Mutating a minibinder against a DUF1579 domain-containing protein

The target was a DUF1579 domain-containing protein from a Verrucomicrobiota bacterium.

Target sequence: MKVCHYRGMKRFPLFIALPLFAVTMSAQSPTPSDGRDATFEDPLLDKLVGNWRVVRKFGDGRTAENTVRVGWVLNHQFLELHYLDVATPPQYEAMAFIGFDHKMSRYVLHWLDVFGGRASGVIGYGTLDEAAHSIYFTFNNPDGSQFMNAYAFDPATKNWTSVMRQKSKGPWSLFAEDKFSPLASKP

Starting binder sequence: ERFLEEFGTSDAEYRDFMLEFFEESLPEVDPNSDLYRLLRGIDPEATVAEIKGLSARLEGDDRMERMALINNALEAFLEELERRQAARQ

Structure prediction before any mutation:
Amino acid sequence: MKVCHYRGMKRFPLFIALPLFAVTMSAQSPTPSDGRDATFEDPLLDKLVGNWRVVRKFGDGRTAENTVRVGWVLNHQFLELHYLDVATPPQYEAMAFIGFDHKMSRYVLHWLDVFGGRASGVIGYGTLDEAAHSIYFTFNNPDGSQFMNAYAFDPATKNWTSVMRQKSKGPWSLFAEDKFSPLASKP
Amino acid sequence: ERFLEEFGTSDAEYRDFMLEFFEESLPEVDPNSDLYRLLRGIDPEATVAEIKGLSARLEGDDRMERMALINNALEAFLEELERRQAARQ
């Protein structure tokens, strides 16, 4: 949100911030091996890699269709899911990134979409349910409301679902359910 | 608080014990004692594994709501652990 100006502070963004110094230091310093260089290896999420046709059914009965392209990015540190509405012009787009916090032993989900930076300011945290081939992400908003997104793999069909629910003052209610099916390989 | 109120009694007793252990024992224990070494040996990964294991005990018709409770418990535990670690600096 809005930047409030402070107390006559001078705005010299181009002088003090010399990013060249940071680049120089990173080129000379050895990389710590405390997990920053480790890739995020996850056999369940490997099954999500690919291109998908995704039909979203909202709790109010509306439907939408997205393509979702899924691949490992940022040196295999995150799995990116790129949702794009198939409508012309598209009414929705999201870039979601699933990572793993090795210190806290939990999944993280960054969700960036067309609703903007404030709406995308909360990190989701996830727990694997291995028996159900599922990862359940929860987003806890500062106002006490919650959002949940559960990704589930079906071994019989090799397809995925994503079930999204929300909660504010009442019980959990369905926001939407996504059904993934394979899309033909890119040309 | 939400952490304590959202779990069943037996699993909540384990969690309460771990939190009490962190809050009551660590700040006042002699850093050179064997008791302090034992208390400092409490393994966060083992505690995380215990909380995740609650999913099998919370079985029912709505697994998604139960997993939300698991996630909230994990978040509360990890935040408390970080708060206590920061307070020791």

All structures and binding outcomes here were predicted by computation, not measured by experiment.

1. The predicted effect of the binder mutations N71→I, L78→V and E82→I was a decrease in binding. In helix 5, N71 had hydrogen-bonded to target T127, T138 and the Y136 backbone, while binder L78 and E82 lay against target M104. An isoleucine side chain cannot form those bonds, a plausible cost, but the mutant could not be placed reliably on the target.

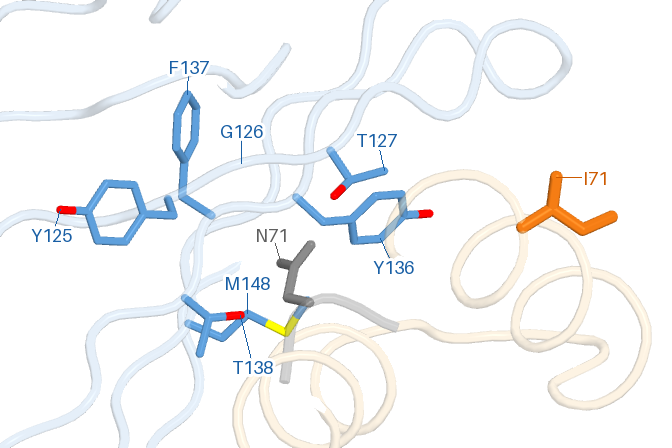
N71→I overlaid on the parent pose near target T127, Y136 and T138, with the old side chain gray, the new one orange and target residues blue. Only one of the repeated predictions is pictured each time, with dashes for its possible hydrogen bonds; the description keeps to bonds found in a majority of the models.

2. A68→L with N71→F amounted to a predicted downgrade in binding. The small A68 had fitted against target M148 and W172, one helical turn from binder N71. The mutant's position was uncertain, but added bulk and the loss of the asparagine's hydrogen bonds may both have contributed.

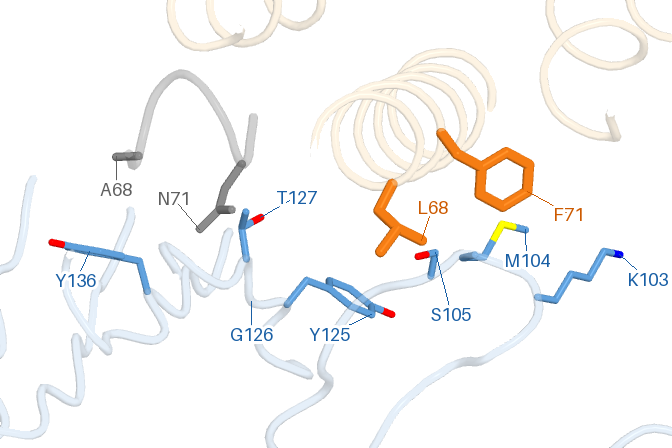
N71→F and A68→L overlaid on the parent pose, with target Y125, G126, T127 and Y136.

3. The mutant carrying M67→A and E75→M was predicted to bind less tightly than the parent sequence. M67 had rested on target T127 and Y136, and binder E75 had hydrogen-bonded to target N140. No dependable complex emerged, so lost packing and a lost polar partner remained only possible explanations.

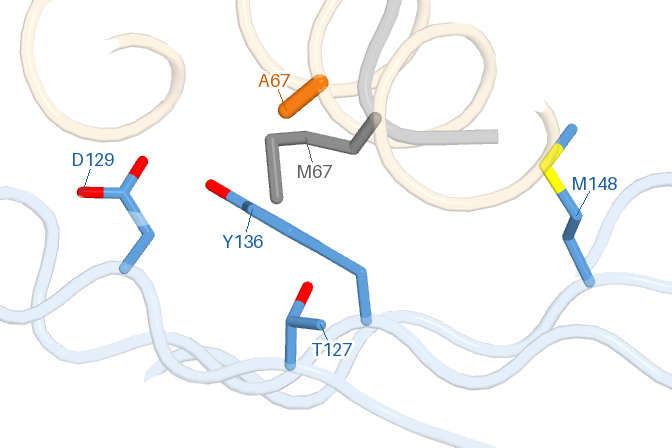
M67→A beside target T127, D129, Y136 and M148.

4. Relative to the parent sequence, R2→E, R57→Q and L74→H made a better predicted binder. L74 had leaned on target T127, whereas the histidine hydrogen-bonded to the backbone of target M104 and S105. Binder positions 2 and 57 had no lasting contact before or after, suggesting, without proving, that matching a polar ring to exposed backbone brought the gain. Elsewhere, binder K52 lost its contacts, binder F3 met target S105, and the salt bridge to target R165 passed from binder D62 to D61. This mutant became the parent sequence.

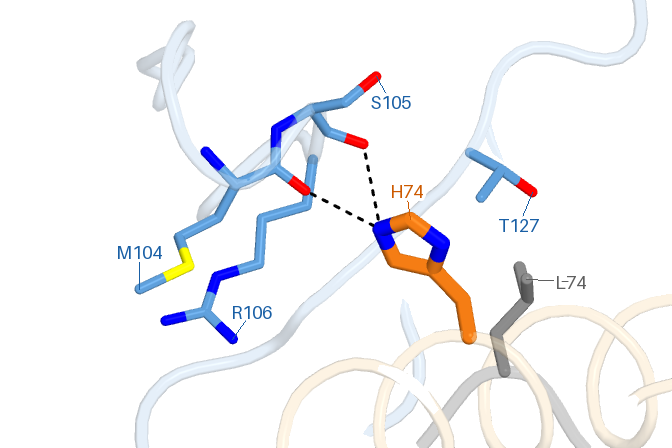
L74→H beside target M104, S105, R106 and T127.

5. The main point about E6→Y with M64→F was that the pair strengthened the modelled interaction. In helix 1, Y6 settled against target K103, which the glutamate had only grazed. In helix 5, F64 kept the methionine's contacts with target Y136, M148, A150 and R165 and also reached V163, so the ring probably filled this largely hydrophobic patch better. Binder F3 also gained a backbone hydrogen bond to the backbone of target K103. Both mutations were carried forward.

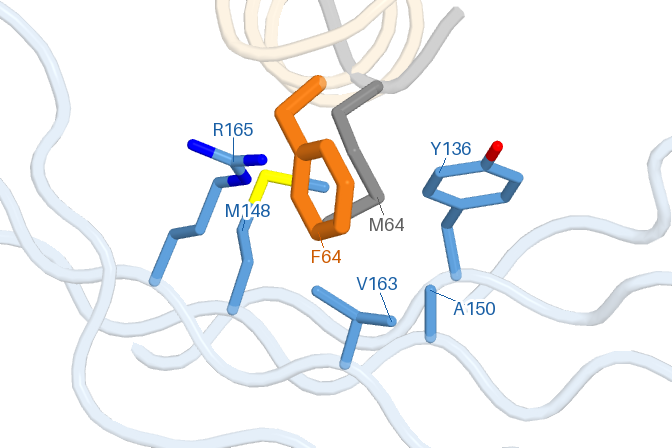
M64→F among target Y136, M148, A150, V163 and R165.

6. For E2→R with E80→L, the computed change was a large decrease in binding. E2 had lain against target K103, whereas the arginine only brushed target S105. The binder shifted, and its H74 lost the hydrogen bond to the target S105 backbone. Position 80 had no persistent contact in either form. Reversing a charge near a lysine may have been unfavorable, but its effect was not isolated.

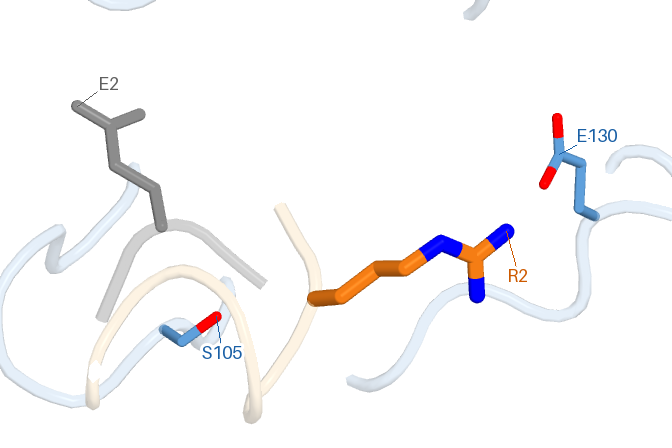
E2→R near target S105 and E130, with the parent binder overlaid on the new pose.

7. Together, E1→D, E2→R and S10→T were about neutral for predicted binding, and the parent sequence was retained. The binder again shifted, and R2 only skimmed target H102, K103 and S105, but binder D1 sat more closely against target S105 than the glutamate had. Position 10 stayed out of steady contact. Arginine at position 2 was therefore tolerable in some combinations.

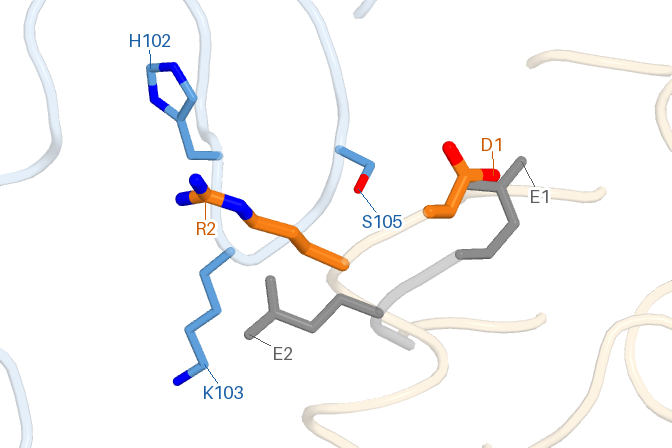
E2→R and E1→D near target H102, K103 and S105.

8. Compared with the parent sequence, S10→T and L81→A gave a better predicted binder. Neither position 10, in a loop, nor position 81, in helix 5, engaged the target consistently before or after. Binder Y6 gained contact with target M104, but the contacts did not clearly explain the improvement. Both mutations joined the parent sequence.

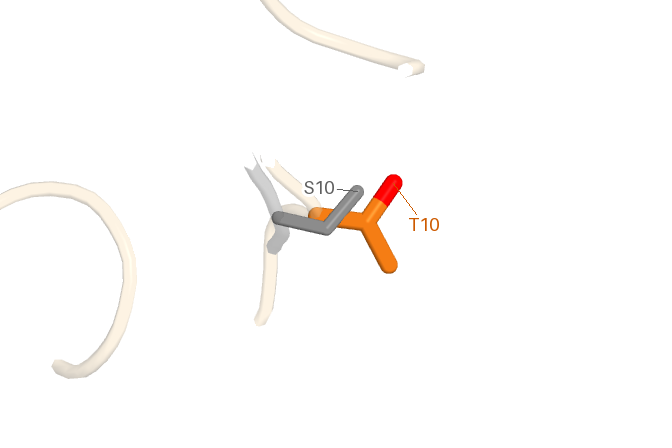
S10→T, with no target residue near enough to be drawn.

9. The reversions Y6→E and F64→M greatly weakened the predicted interaction. Y6 had covered target K103 and M104, whereas glutamate scarcely reached K103, and methionine at position 64 gave up target A150. Binder E1, E2 and F3 lost contacts too, including the backbone hydrogen bond to target K103. This supported the aromatic pair without separating their contributions.

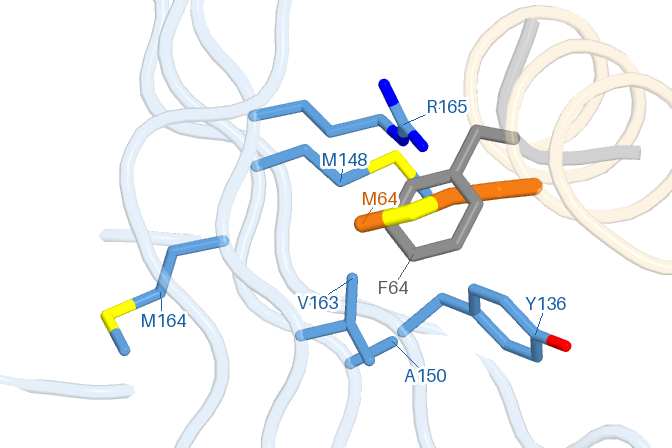
F64→M among target Y136, M148, A150, V163 and R165.

10. The predicted result of F64→I with N72→H was a decrease in binding. I64 no longer reached target A150 or V163, and binder H72 exchanged the asparagine's hydrogen bond to target N140 for glancing contact. Binder A68 and N71 also lost packing against target M148 and T138, respectively. Reach, as well as hydrophobicity, seemed to matter at position 64.

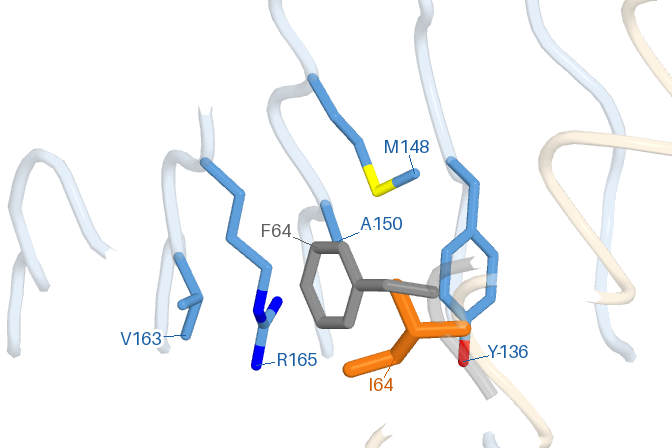
F64→I among target Y136, M148, A150, V163 and R165.

11. M67→L with N72→T represented a severe downgrade in modelled binding. Leucine kept the methionine's contacts with target D129 and Y136 but lost T127, while threonine gave up the hydrogen bond to target N140 and only grazed Q146. Binder N71 again lost its packing against target T138. Both replacements may have been too short to reach their partners.

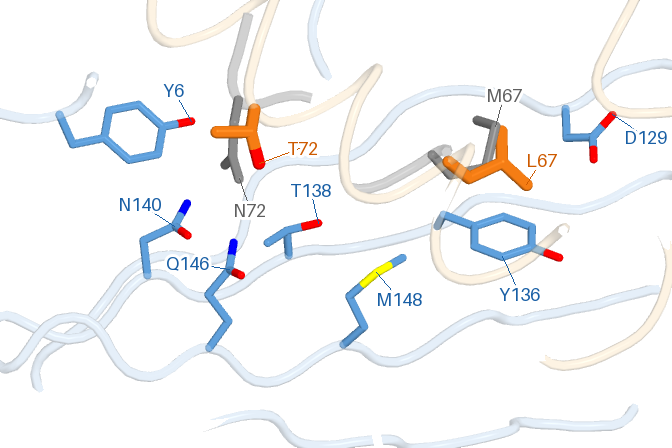
M67→L and N72→T near target D129, Y136, T138, N140 and Q146.

12. With F7→W and E82→I, the complex was predicted to be less tight than that of the parent sequence. W7 kept the phenylalanine's contact with target M104 and added packing and a backbone hydrogen bond at target K103. However, binder E1, E2 and F3 lost interactions with target S105 or K103, so the larger ring may have displaced its neighbors. Position 82 had only marginal contact with target M104 either way.

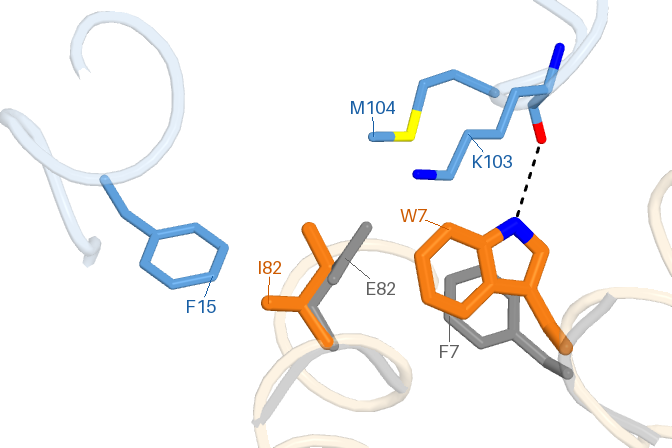
F7→W and E82→I near target K103 and M104, with the parent binder overlaid on the new pose.

13. Relative to the parent sequence, E1→D, E2→R and G53→A made a far poorer predicted binder. E1 had hydrogen-bonded to target S105 and binder E2 had rested on target K103, but neither replacement held a contact. The binder shifted, and although its Y6 gained a hydrogen bond to target K103, its F3 lost one. Position 53, in helix 4, made no regular contact in either form. Since the first two mutations had been tolerated in mutant 7, G53→A or the changed parent sequence may have mattered.

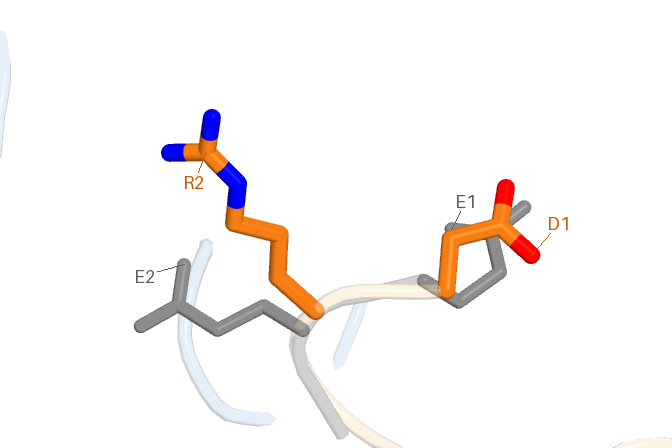
E2→R and E1→D, with the parent binder overlaid on the new pose and no target residue near enough to be drawn.

14. For D61→G with E75→R, predicted binding fell sharply. In the parent sequence, D61 and E75 had formed salt bridges with target R165 and R106, respectively. The mutant's placement was unreliable, but glycine removed one charge and may have loosened the helix, while arginine would be expected to repel target R106.

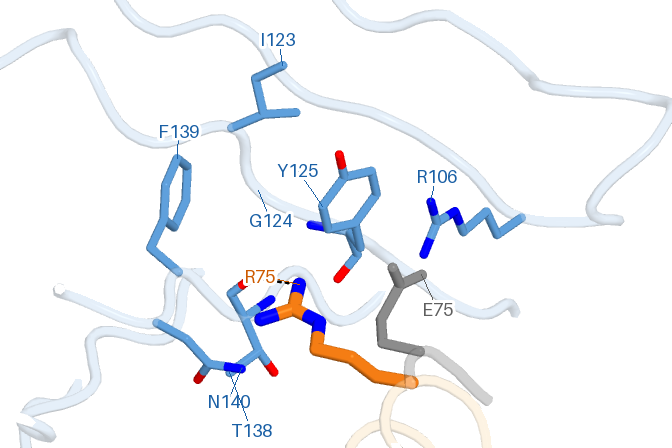
E75→R near target R106, Y125, T138 and N140.

15. H74→W with L78→D was a major downgrade in predicted binding. H74 had hydrogen-bonded to the backbone of target M104 and S105, and binder L78 had nestled against target M104 and R106. No trustworthy arrangement was found for the mutant. Tryptophan was perhaps too bulky, and aspartate too short and polar to cover the methionine.

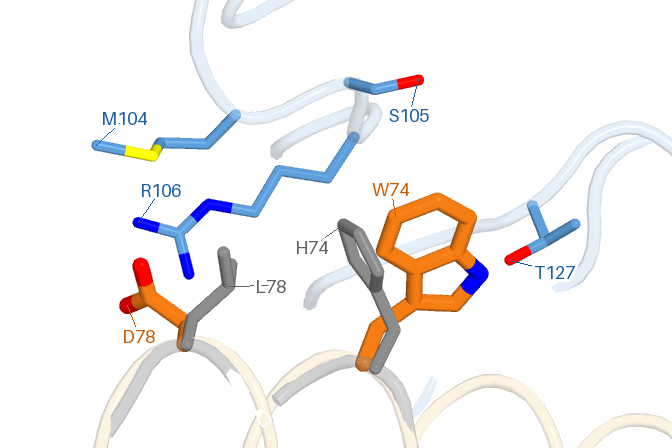
H74→W and L78→D overlaid on the parent pose, with target M104, S105, R106 and T127.

The best design overall was mutant 8, which was predicted to bind far better than the starting binder, with a confidently modelled interface. It carried R2→E, E6→Y, S10→T, R57→Q, M64→F, L74→H and L81→A.

Final binder sequence: EEFLEYFGTTDAEYRDFMLEFFEESLPEVDPNSDLYRLLRGIDPEATVAEIKGLSAQLEGDDRFERMALINNAHEAFLEEAERRQAARQ

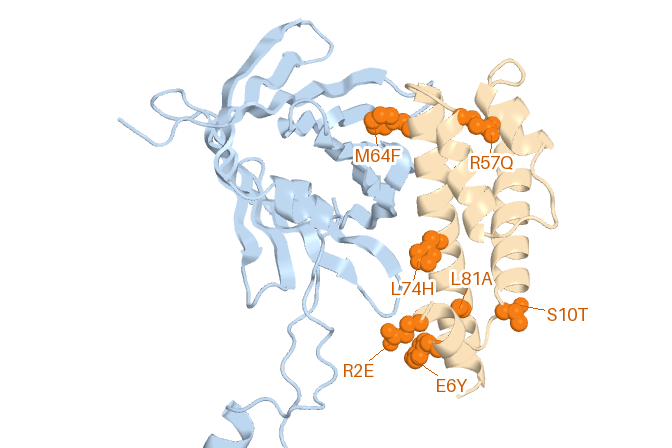
The final complex, with the target pale blue, the binder pale orange and side chains that differ from the start as orange spheres.

The predictions favored a binder whose helix 5 combined hydrophobic packing with well-placed polar groups. For packing, they favored an aromatic ring at position 64 over target Y136, M148, A150 and V163, a long methionine at 67, a small residue at 68, and leucine at 78 against target M104. For hydrogen bonding, they favored asparagine at 71 for target T127, T138 and nearby backbone, asparagine at 72 for target N140, and histidine at 74 for the backbone of target M104 and S105. Binder D61, R63 and E75 complemented the charges of target R165, D129 and R106, respectively. At the binder's amino end, E1, E2 and the aromatic F3, Y6 and F7 held target residues K103 to S105.

Because mutations were always made in groups, these single-position preferences remained inferences. The predictions disfavored combinations that replaced either asparagine, shortened the side chains at 64, 67 or 78, added bulk at 7, 68 or 74, or removed the acids facing the target's arginines.